Q: How does a minibinder hold on to a surface where acidic loops lie beside aromatic side chains and lysines? The target is a bacterial DUF3891 family protein.

Target sequence: MIVREYKEGFVMIRQHDHALISGEMARQWKNDFLLTSRIRSEADWAVEVHDRAWIPLDEKPLWNKEKGRPFTFVDYPLEEKLAAYRSGIEKTAEQSPYAGALTSMHYQSFFENDRDDPRTAEFYEEQKEVQEKLLNEMKVEVPAELRHLHFERLQFCDNLSLYICMNEPGASKENEVPWFRDGFPQKFDIAPGGIYPEWKNEAAVLLTPFPFAEEWTVSVPYRFVTKEKIDEAGLERAYHEAEEKNYFVTFD

Starting binder sequence: RRRPARRERRRAARERLREMREEGNLDSFDVAQALADHGVGNPEEAFEDDDDPELFRFFERVARRR

Co-folded model of the target and the binder:
């Protein structure tokens, strides 16, 4: 769950809805020689479903007593999160070995050099073997350069989708989530220095340089869950009873 | 407000990170926020002039986790 806190309650956004938004970004990407391959549809779909692991977790949001808010995708209990990641990768791999491999690479990247916790170290090493197996199951070999581009684009689309979900729309650079203050780390031929995001206003994000074919608008579904309703009915019921709403973000 | 010198901001960031580790229950957002509050970009910058590689590696790992 992506969570923004306000005085009266929480804006709550499902991880899978954020992933669907990131999938739209992947489809809007400028036509490139490396993206004109027949494997692009599986690479785009990997972006769209990369957080499907969160569907069952977000149906039963948990309260973080220490922080006085719902658990987010960042602070969610580690064992349950790793179990969901394994299950989500496996489910995606059954439909596309390549999309499963890309999703495995994505989740694995969050635990790189994490050797002091046996749970994360085990997950990291297991995913190496999963990726080798899935890539060998493919009928078509994907060159390493093309696979790297697909992975970088997945991580960029994930980060840009998080940028529009985690920040209050129209936030100044001073008030933005620190993760993206200096831009996105992913690099492309069209952006050898990376891409820099900035809220132009409450409904528009400026990207420099611009990675999409044209200006376009995405819808972000969310629920506003009041602290009062959480106190009355608990978080799970308050979440499911809250009205689903949308805000819109234009990229230019 | 005037920002402190770069060296002083890095030292203040490291001191805050050490306190947070002793308190427990850290996530990558907490680390990113503490660094940003002191005008420091990442754990590598914070520990640039510090000889504690184990503490640096700890915060680098926490900062990466999702």
């Amino acid at each position: 769950m992506i969570v923004r806190e306000y005085k009266e309650g929480f804006v709550m956004i499902r991880q899978h809805d954020h992933a669907l938004i990131s999938g739209e970004m992947a489809r809007q990407w400028k036509n490139d020689f490396l993206l004109t391959s027949r494997i692009r549809s599986e690479a785009d779909w990997a972006v769209e479903v990369h957080d499907r692991a969160w569907i069952p977790l977000d149906e039963k949001p948990l309260w973080n007593k220490e922080k006085g808010r719902p658990f987010t995708f960042v602070d969610y209990p580690l064992e349950e999160k790793l179990a969901a990641y394994r299950s989500g990768i496996e489910k995606t791999a059954e439909q596309s070995p390549y999309a499963g491999a890309l999703t495995s690479m994505h989740y694995q990247s969050f635990f790189e050099n994490d050797r002091d916790d046996p749970r994360t170290a085990e997950f990291y090493e297991e995913q190496k073997e999963v990726q080798e197996k899935l890539l060998n199951e493919m009928k078509v070999e994907v060159p390493a350069e093309l696979r790297h581009l697909h992975f970088e684009r997945l991580q960029f689309c994930d980060n840009l989708s998080l940028y529009i979900c985690m920040n209050e729309p129209g936030a100044s650079k001073e008030n933005e989530v620190p993760w993206f203050r200096d831009g996105f780390p992913q690099k492309f031929d069209i952006a050898p220095g990376g891409i820099y995001p900035e809220w132009k206003n409450e409904a528009a994000v400026l990207l420099t340089p611009f990675p999409f074919a044209e200006e376009w608008t995405v819808s972000v579904p969310y629920r506003f869950v009041t602290k009062e309703k959480i106190d009355e009915a608990g978080l799970e019921r308050a979440y499911h009873e809250a009205e689903e709403k949308n805000y819109f973000v234009t990229f230019d | 407000r005037r920002r402190p010198a770069r060296r002083e901001r890095r030292r203040a960031a490291r001191e805050r990170l050490r306190e947070m580790r002793e308190e427990g229950n850290l996530d990558s957002f907490d680390v990113a926020q503490a660094l940003a509050d002191h005008g420091v970009g990442n754990p590598e910058e914070a520990f640039e002039d510090d000889d504690d590689p184990e503490l640096f590696r700890f915060f680098e790992r926490v900062a990466r986790r999702r």

A: It has to pair charges while covering nonpolar surface. Every structure and binding change here is a computational prediction, not an observation. Each round compares one substitution with the template, the best design so far.

Q: Binder Arg65, in the C-terminal tail, forms a salt bridge with target Asp114. Is p.Arg65Tyr good or bad for binding?

A: Bad, the prediction says. The variant cannot be placed reliably on the target. Tyrosine has no positive charge, which may be the trouble beside an acidic loop.

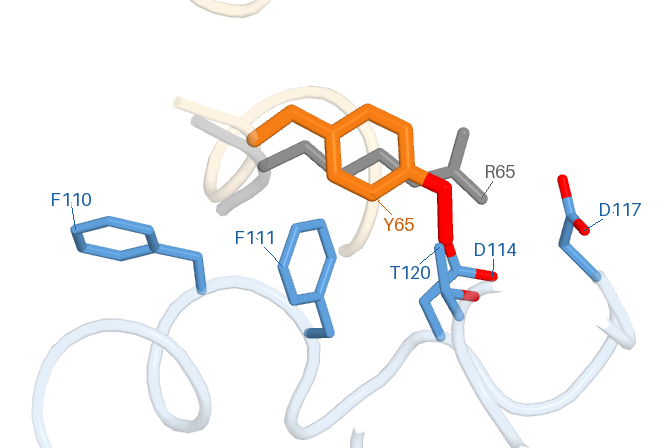
The p.Arg65Tyr site with target Phe110, Phe111 and Asp114, showing the old side chain in gray, the new in orange and target residues in blue. These views use one predicted model apiece and draw its polar contacts as dashes; the discussion ignores those that don't recur across predictions.

Q: How would you rate p.Arg65Lys, at that same bridge to target Asp114?

A: Harmful, most likely, and again the modelled placement is uncertain. Lysine keeps the charge, so arginine's reach or its broad guanidinium group probably matters too.

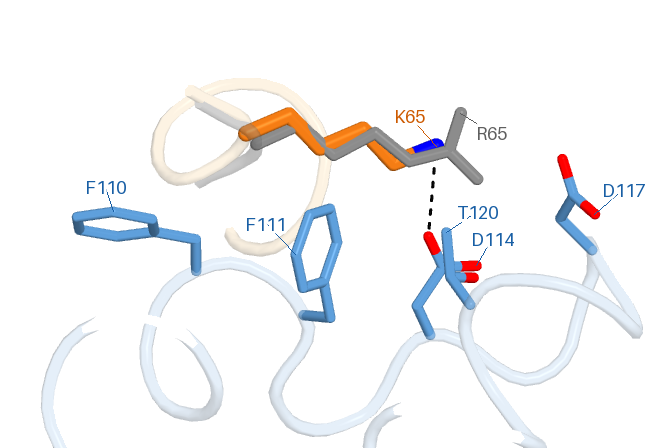
The p.Arg65Lys site with target Phe110, Phe111 and Asp114.

Q: Binder Asp50 sits in a loop with no lasting target contact. Does p.Asp50Ser make the binder stick better?

A: Yes, predicted binding improves, and this becomes the template. Serine has no steady partner either. Elsewhere, binder Phe58 and Arg65 engage target Asp116, while binder Arg64 loses its bridge to target Glu112 and binder Arg66 leaves target Phe73. Shedding negative charge may suit this acidic site.

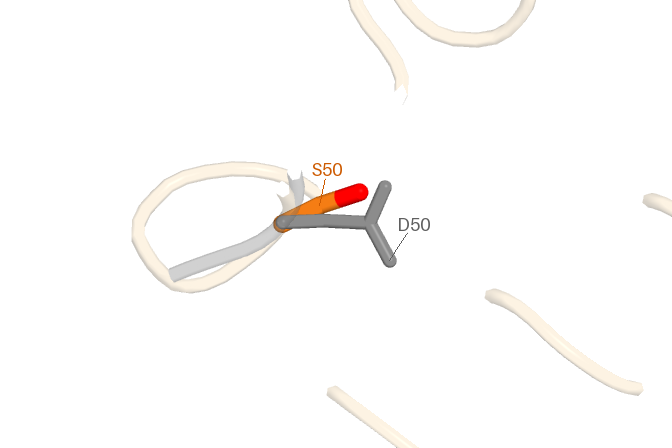
The p.Asp50Ser site, with the old binder overlaid on the new pose and no target residue close enough to draw.

Q: Binder Gly41, in a loop, grazes target Asp182. Does p.Gly41Ala weaken or strengthen binding?

A: It weakens predicted binding. Alanine still just brushes Asp182. Binder Arg64 regains target Glu112, but binder Phe58 and Arg65 release target Asp116. The loop may need a backbone shape that glycine adopts more easily.

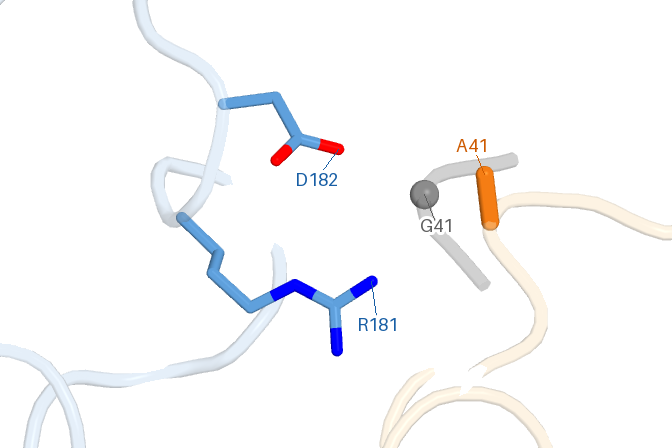
The p.Gly41Ala site with target Arg181 and Asp182.

Q: The binder's terminal Arg66 rests against target Phe110 and Trp179, bridges to Asp158, hydrogen-bonds to Asn159, and makes backbone hydrogen bonds with Lys81 and Tyr85. True or false: p.Arg66Glu would favor binding.

A: False; it is predicted to disfavor binding heavily, and no dependable arrangement emerges. An acid facing target Asp158 would plausibly turn attraction into repulsion.

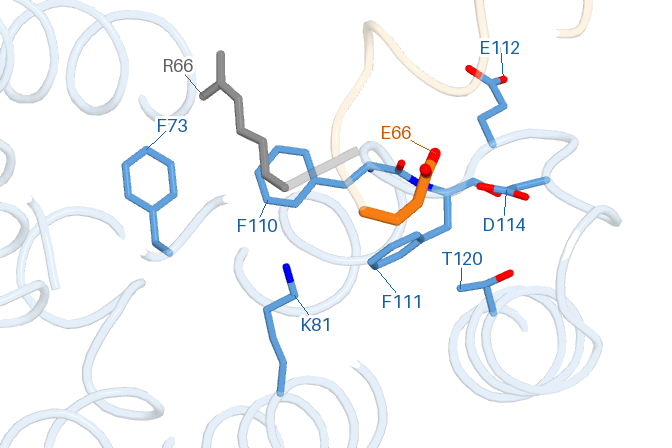
The p.Arg66Glu variant overlaid on the earlier pose, with target Phe73, Lys81 and Phe110.

Q: Binder Arg6, in the N-terminal loop, has no consistent target partner. Good or bad: p.Arg6Thr?

A: Good, as modelled, and it is carried forward. Threonine finds no partner itself, but binder Arg1 now lies against target Tyr196, and binder Arg2 pairs with target Asp182. The substitution may let the N-terminus settle differently.

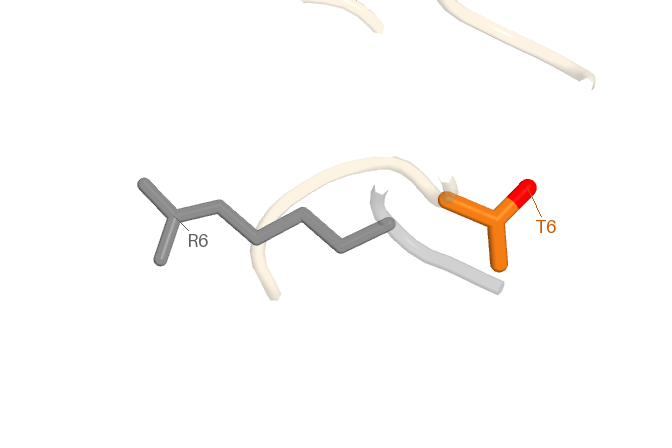
The p.Arg6Thr site, with no target residue near enough to show.

Q: Rate p.Gly41Asn, where the binder's glycine lightly touches target Asp182.

A: Very harmful, by prediction. Asparagine touches Asp182 just as faintly, so contacts don't explain the drop. With alanine also losing, this loop seems to need glycine's flexibility or small size.

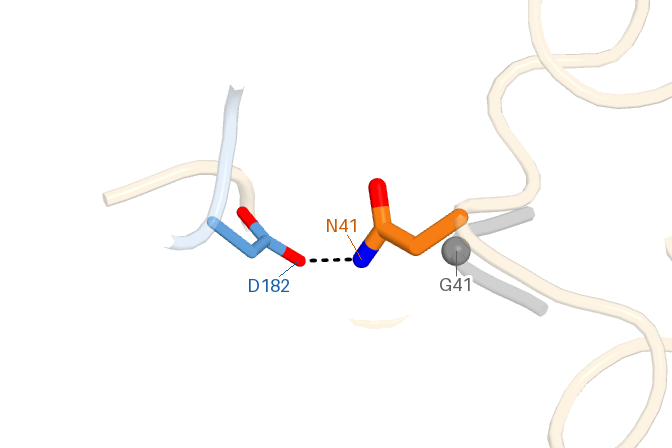
The p.Gly41Asn site with target Asp182.

Q: Binder Arg66 currently engages target Lys81, Phe110, Asp158, Asn159 and Trp179. Does p.Arg66Val make the binder hold more tightly?

A: No, computed binding is far worse, with no trustworthy placement. Valine's side chain can form neither a salt bridge nor a hydrogen bond, which probably contributes.

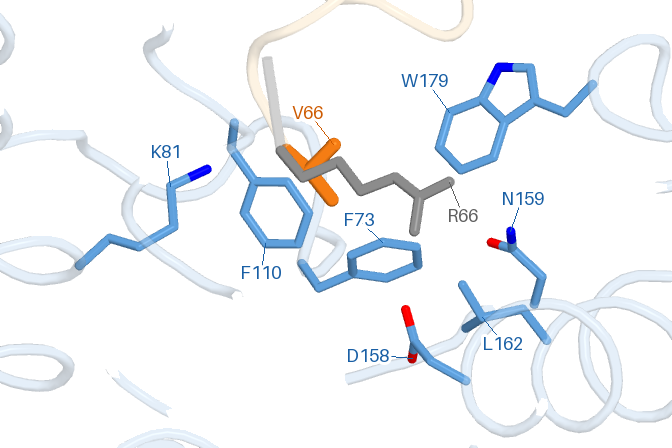
The p.Arg66Val site with target Phe110, Asp158, Asn159 and Trp179.

Q: Arg61, in binder helix 4, leans on target Asn113 and Asp114 and bridges to Asp116. Does p.Arg61Asn weaken or strengthen binding?

A: It is expected to weaken it. Asparagine hydrogen-bonds to the backbone of target Asn113 and still meets Asp114, but the bridge disappears, and binder Phe58 and Arg65 also lose Asp116. Arginine may hold that cluster together.

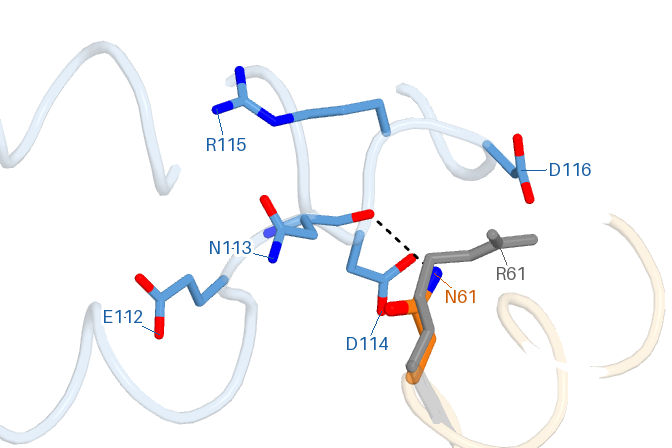
The p.Arg61Asn site with target Asn113, Asp114 and Asp116.

Q: Phe29, in binder helix 2, covers target Met166, Val177, Pro178 and Trp179. True or false: p.Phe29Met would favor binding.

A: True, in the prediction, making this the new template. Methionine touches only Pro178 and Trp179 of that patch. Its flexible chain may fit there more comfortably than a rigid ring.

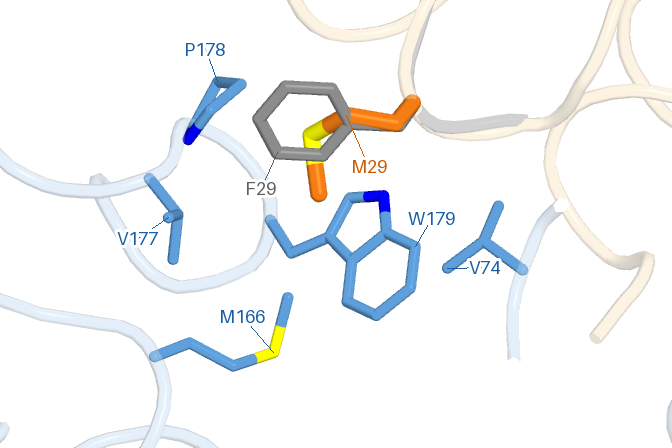
The p.Phe29Met site with target Met166, Val177, Pro178 and Trp179.

Q: With binder Met29 against target Pro178 and Trp179, is p.Met29Ile good or bad?

A: Bad for modelled binding. Isoleucine keeps target Trp179 but trades Pro178 for Val74. Binder Asp27 gains a bridge to target Arg69, and binder Ser28 engages Trp179, yet binder Phe58 and Arg65 lose target Asp116. Branching near the backbone may shift how the binder sits.

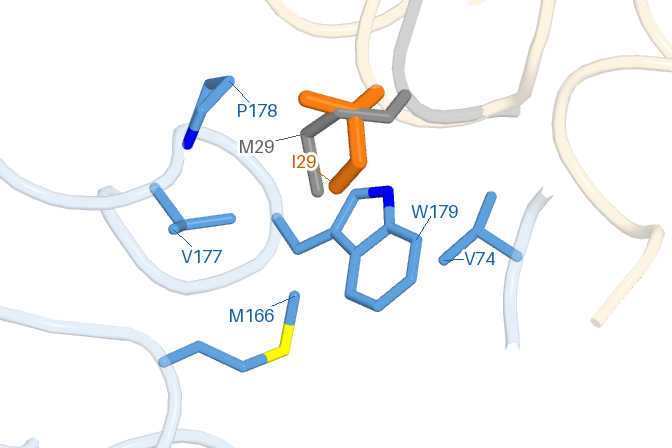
The p.Met29Ile site with target Val74, Pro178 and Trp179.

Q: Asp30, in binder helix 2, forms a salt bridge with target Lys67. How does p.Asp30Glu rate?

A: Most likely neutral, by prediction, so the template stands. Glutamate keeps the bridge, suggesting either acid can reach. Binder Arg2 adds packing against target Asp182, while binder Asn25 loses its hydrogen bond to target Glu66.

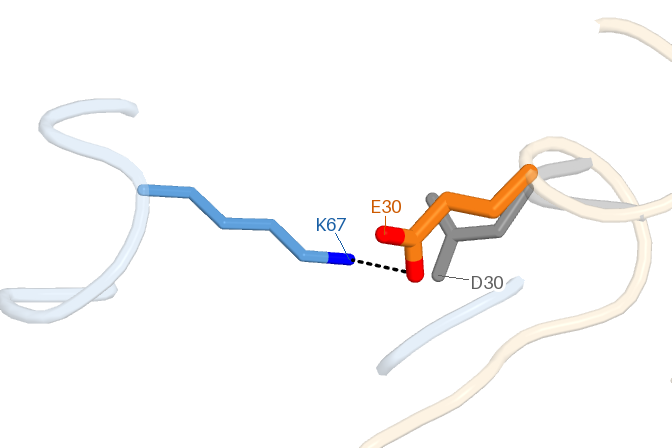
The p.Asp30Glu site with target Lys67.

Q: The binder's N-terminal Arg1 lies against target Tyr196. Does p.Arg1Lys improve binding?

A: No, predicted binding stays roughly where it was, and arginine remains. Lysine makes no lasting contact, and binder Asn25 loses target Glu66. Both lost contacts appear to contribute little.

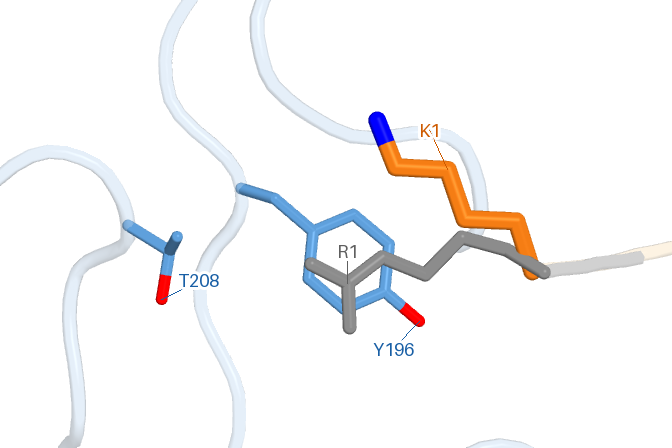
The p.Arg1Lys site with target Tyr196 and Thr208.

Q: Gln33, in binder helix 2, skims target Pro178. Does p.Gln33Leu weaken or strengthen binding?

A: Neither; computed binding is steady, and the template is unchanged. Leucine settles against Pro178, and binder Arg66 gains a backbone hydrogen bond with target Tyr85. The added packing may be too peripheral to matter.

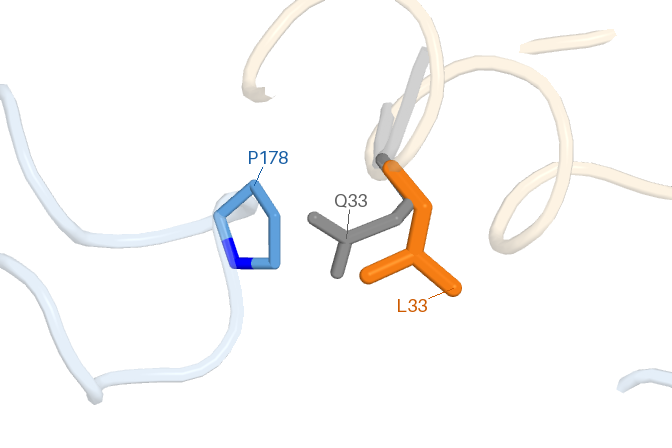
The p.Gln33Leu site with target Pro178.

Q: Binder Arg66 still contacts target Lys81, Phe110, Asp158, Asn159 and Trp179. True or false: on the template carrying Met29, p.Arg66Val would favor binding.

A: False; it is predicted to disfavor binding. Valine nestles against target Phe73, Phe110 and Trp179 without arginine's polar bonds. Binder Arg65 gains target Phe111 and Asp117, but it and binder Phe58 lose target Asp116. Nonpolar packing apparently cannot replace what arginine supplies.

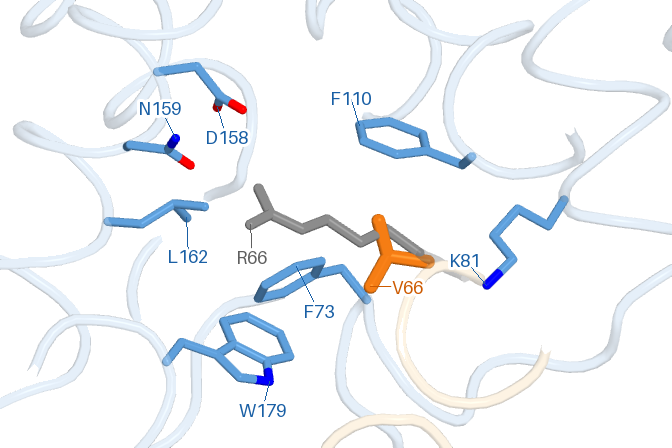
The p.Arg66Val site with target Phe73, Phe110, Asp158 and Trp179.

Q: Pro53, in binder helix 4, makes no persistent target contact. Good or bad: p.Pro53Glu?

A: Neither, as modelled, so proline stays. Glutamate also lacks a steady partner, though binder Arg66 gains a backbone hydrogen bond with target Tyr85. The position is probably too remote to count for much.

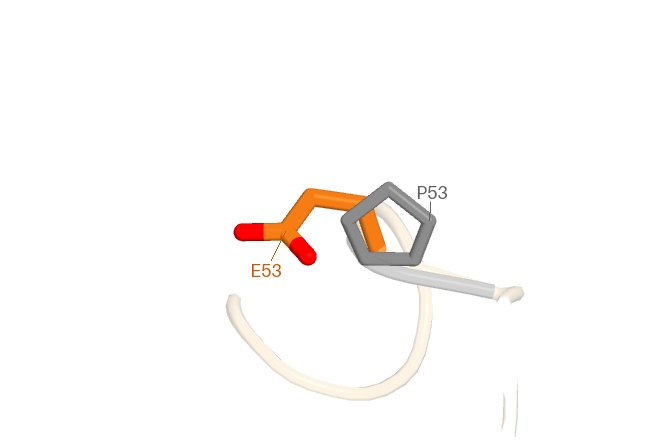
The p.Pro53Glu site, with no target residue close enough to draw.

Q: Which design ranks best overall?

A: The one combining p.Arg6Thr, p.Phe29Met and p.Asp50Ser. Its predicted binding is far better than the start's, and its interface is modelled with confidence.

Its sequence: RRRPATRERRRAARERLREMREEGNLDSMDVAQALADHGVGNPEEAFEDSDDPELFRFFERVARRR

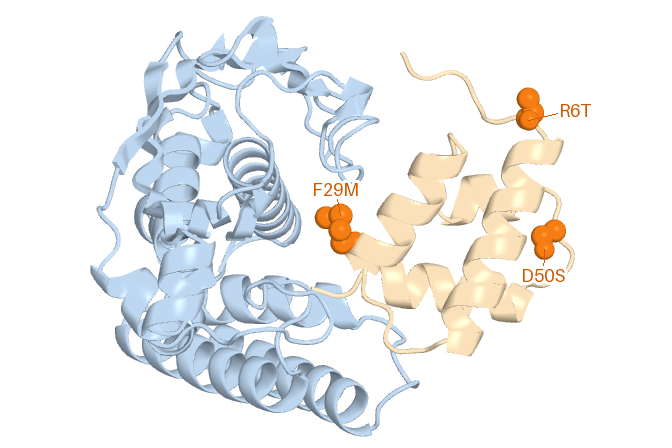
The whole final complex, with the target pale blue, the binder pale orange and side chains that differ from the start as orange spheres.

Q: What does this target want from a binder?

A: The predictions favor arginines at binder positions 61 and 65, facing the target's acidic loop around Asp114 and Asp116, and especially at 66, which combines bonds to target Asp158 and Asn159 with aromatic packing. They favor methionine at 29, over phenylalanine or isoleucine, against target Pro178 and Trp179, and accept either acid at 30 opposite target Lys67. Away from direct contact, they prefer binder Thr6 and Ser50, while the substitutions tried at 1, 33 and 53 make little difference. They argue against replacing binder Gly41 or those three arginines, even with lysine at 65, and particularly against an acid at 66.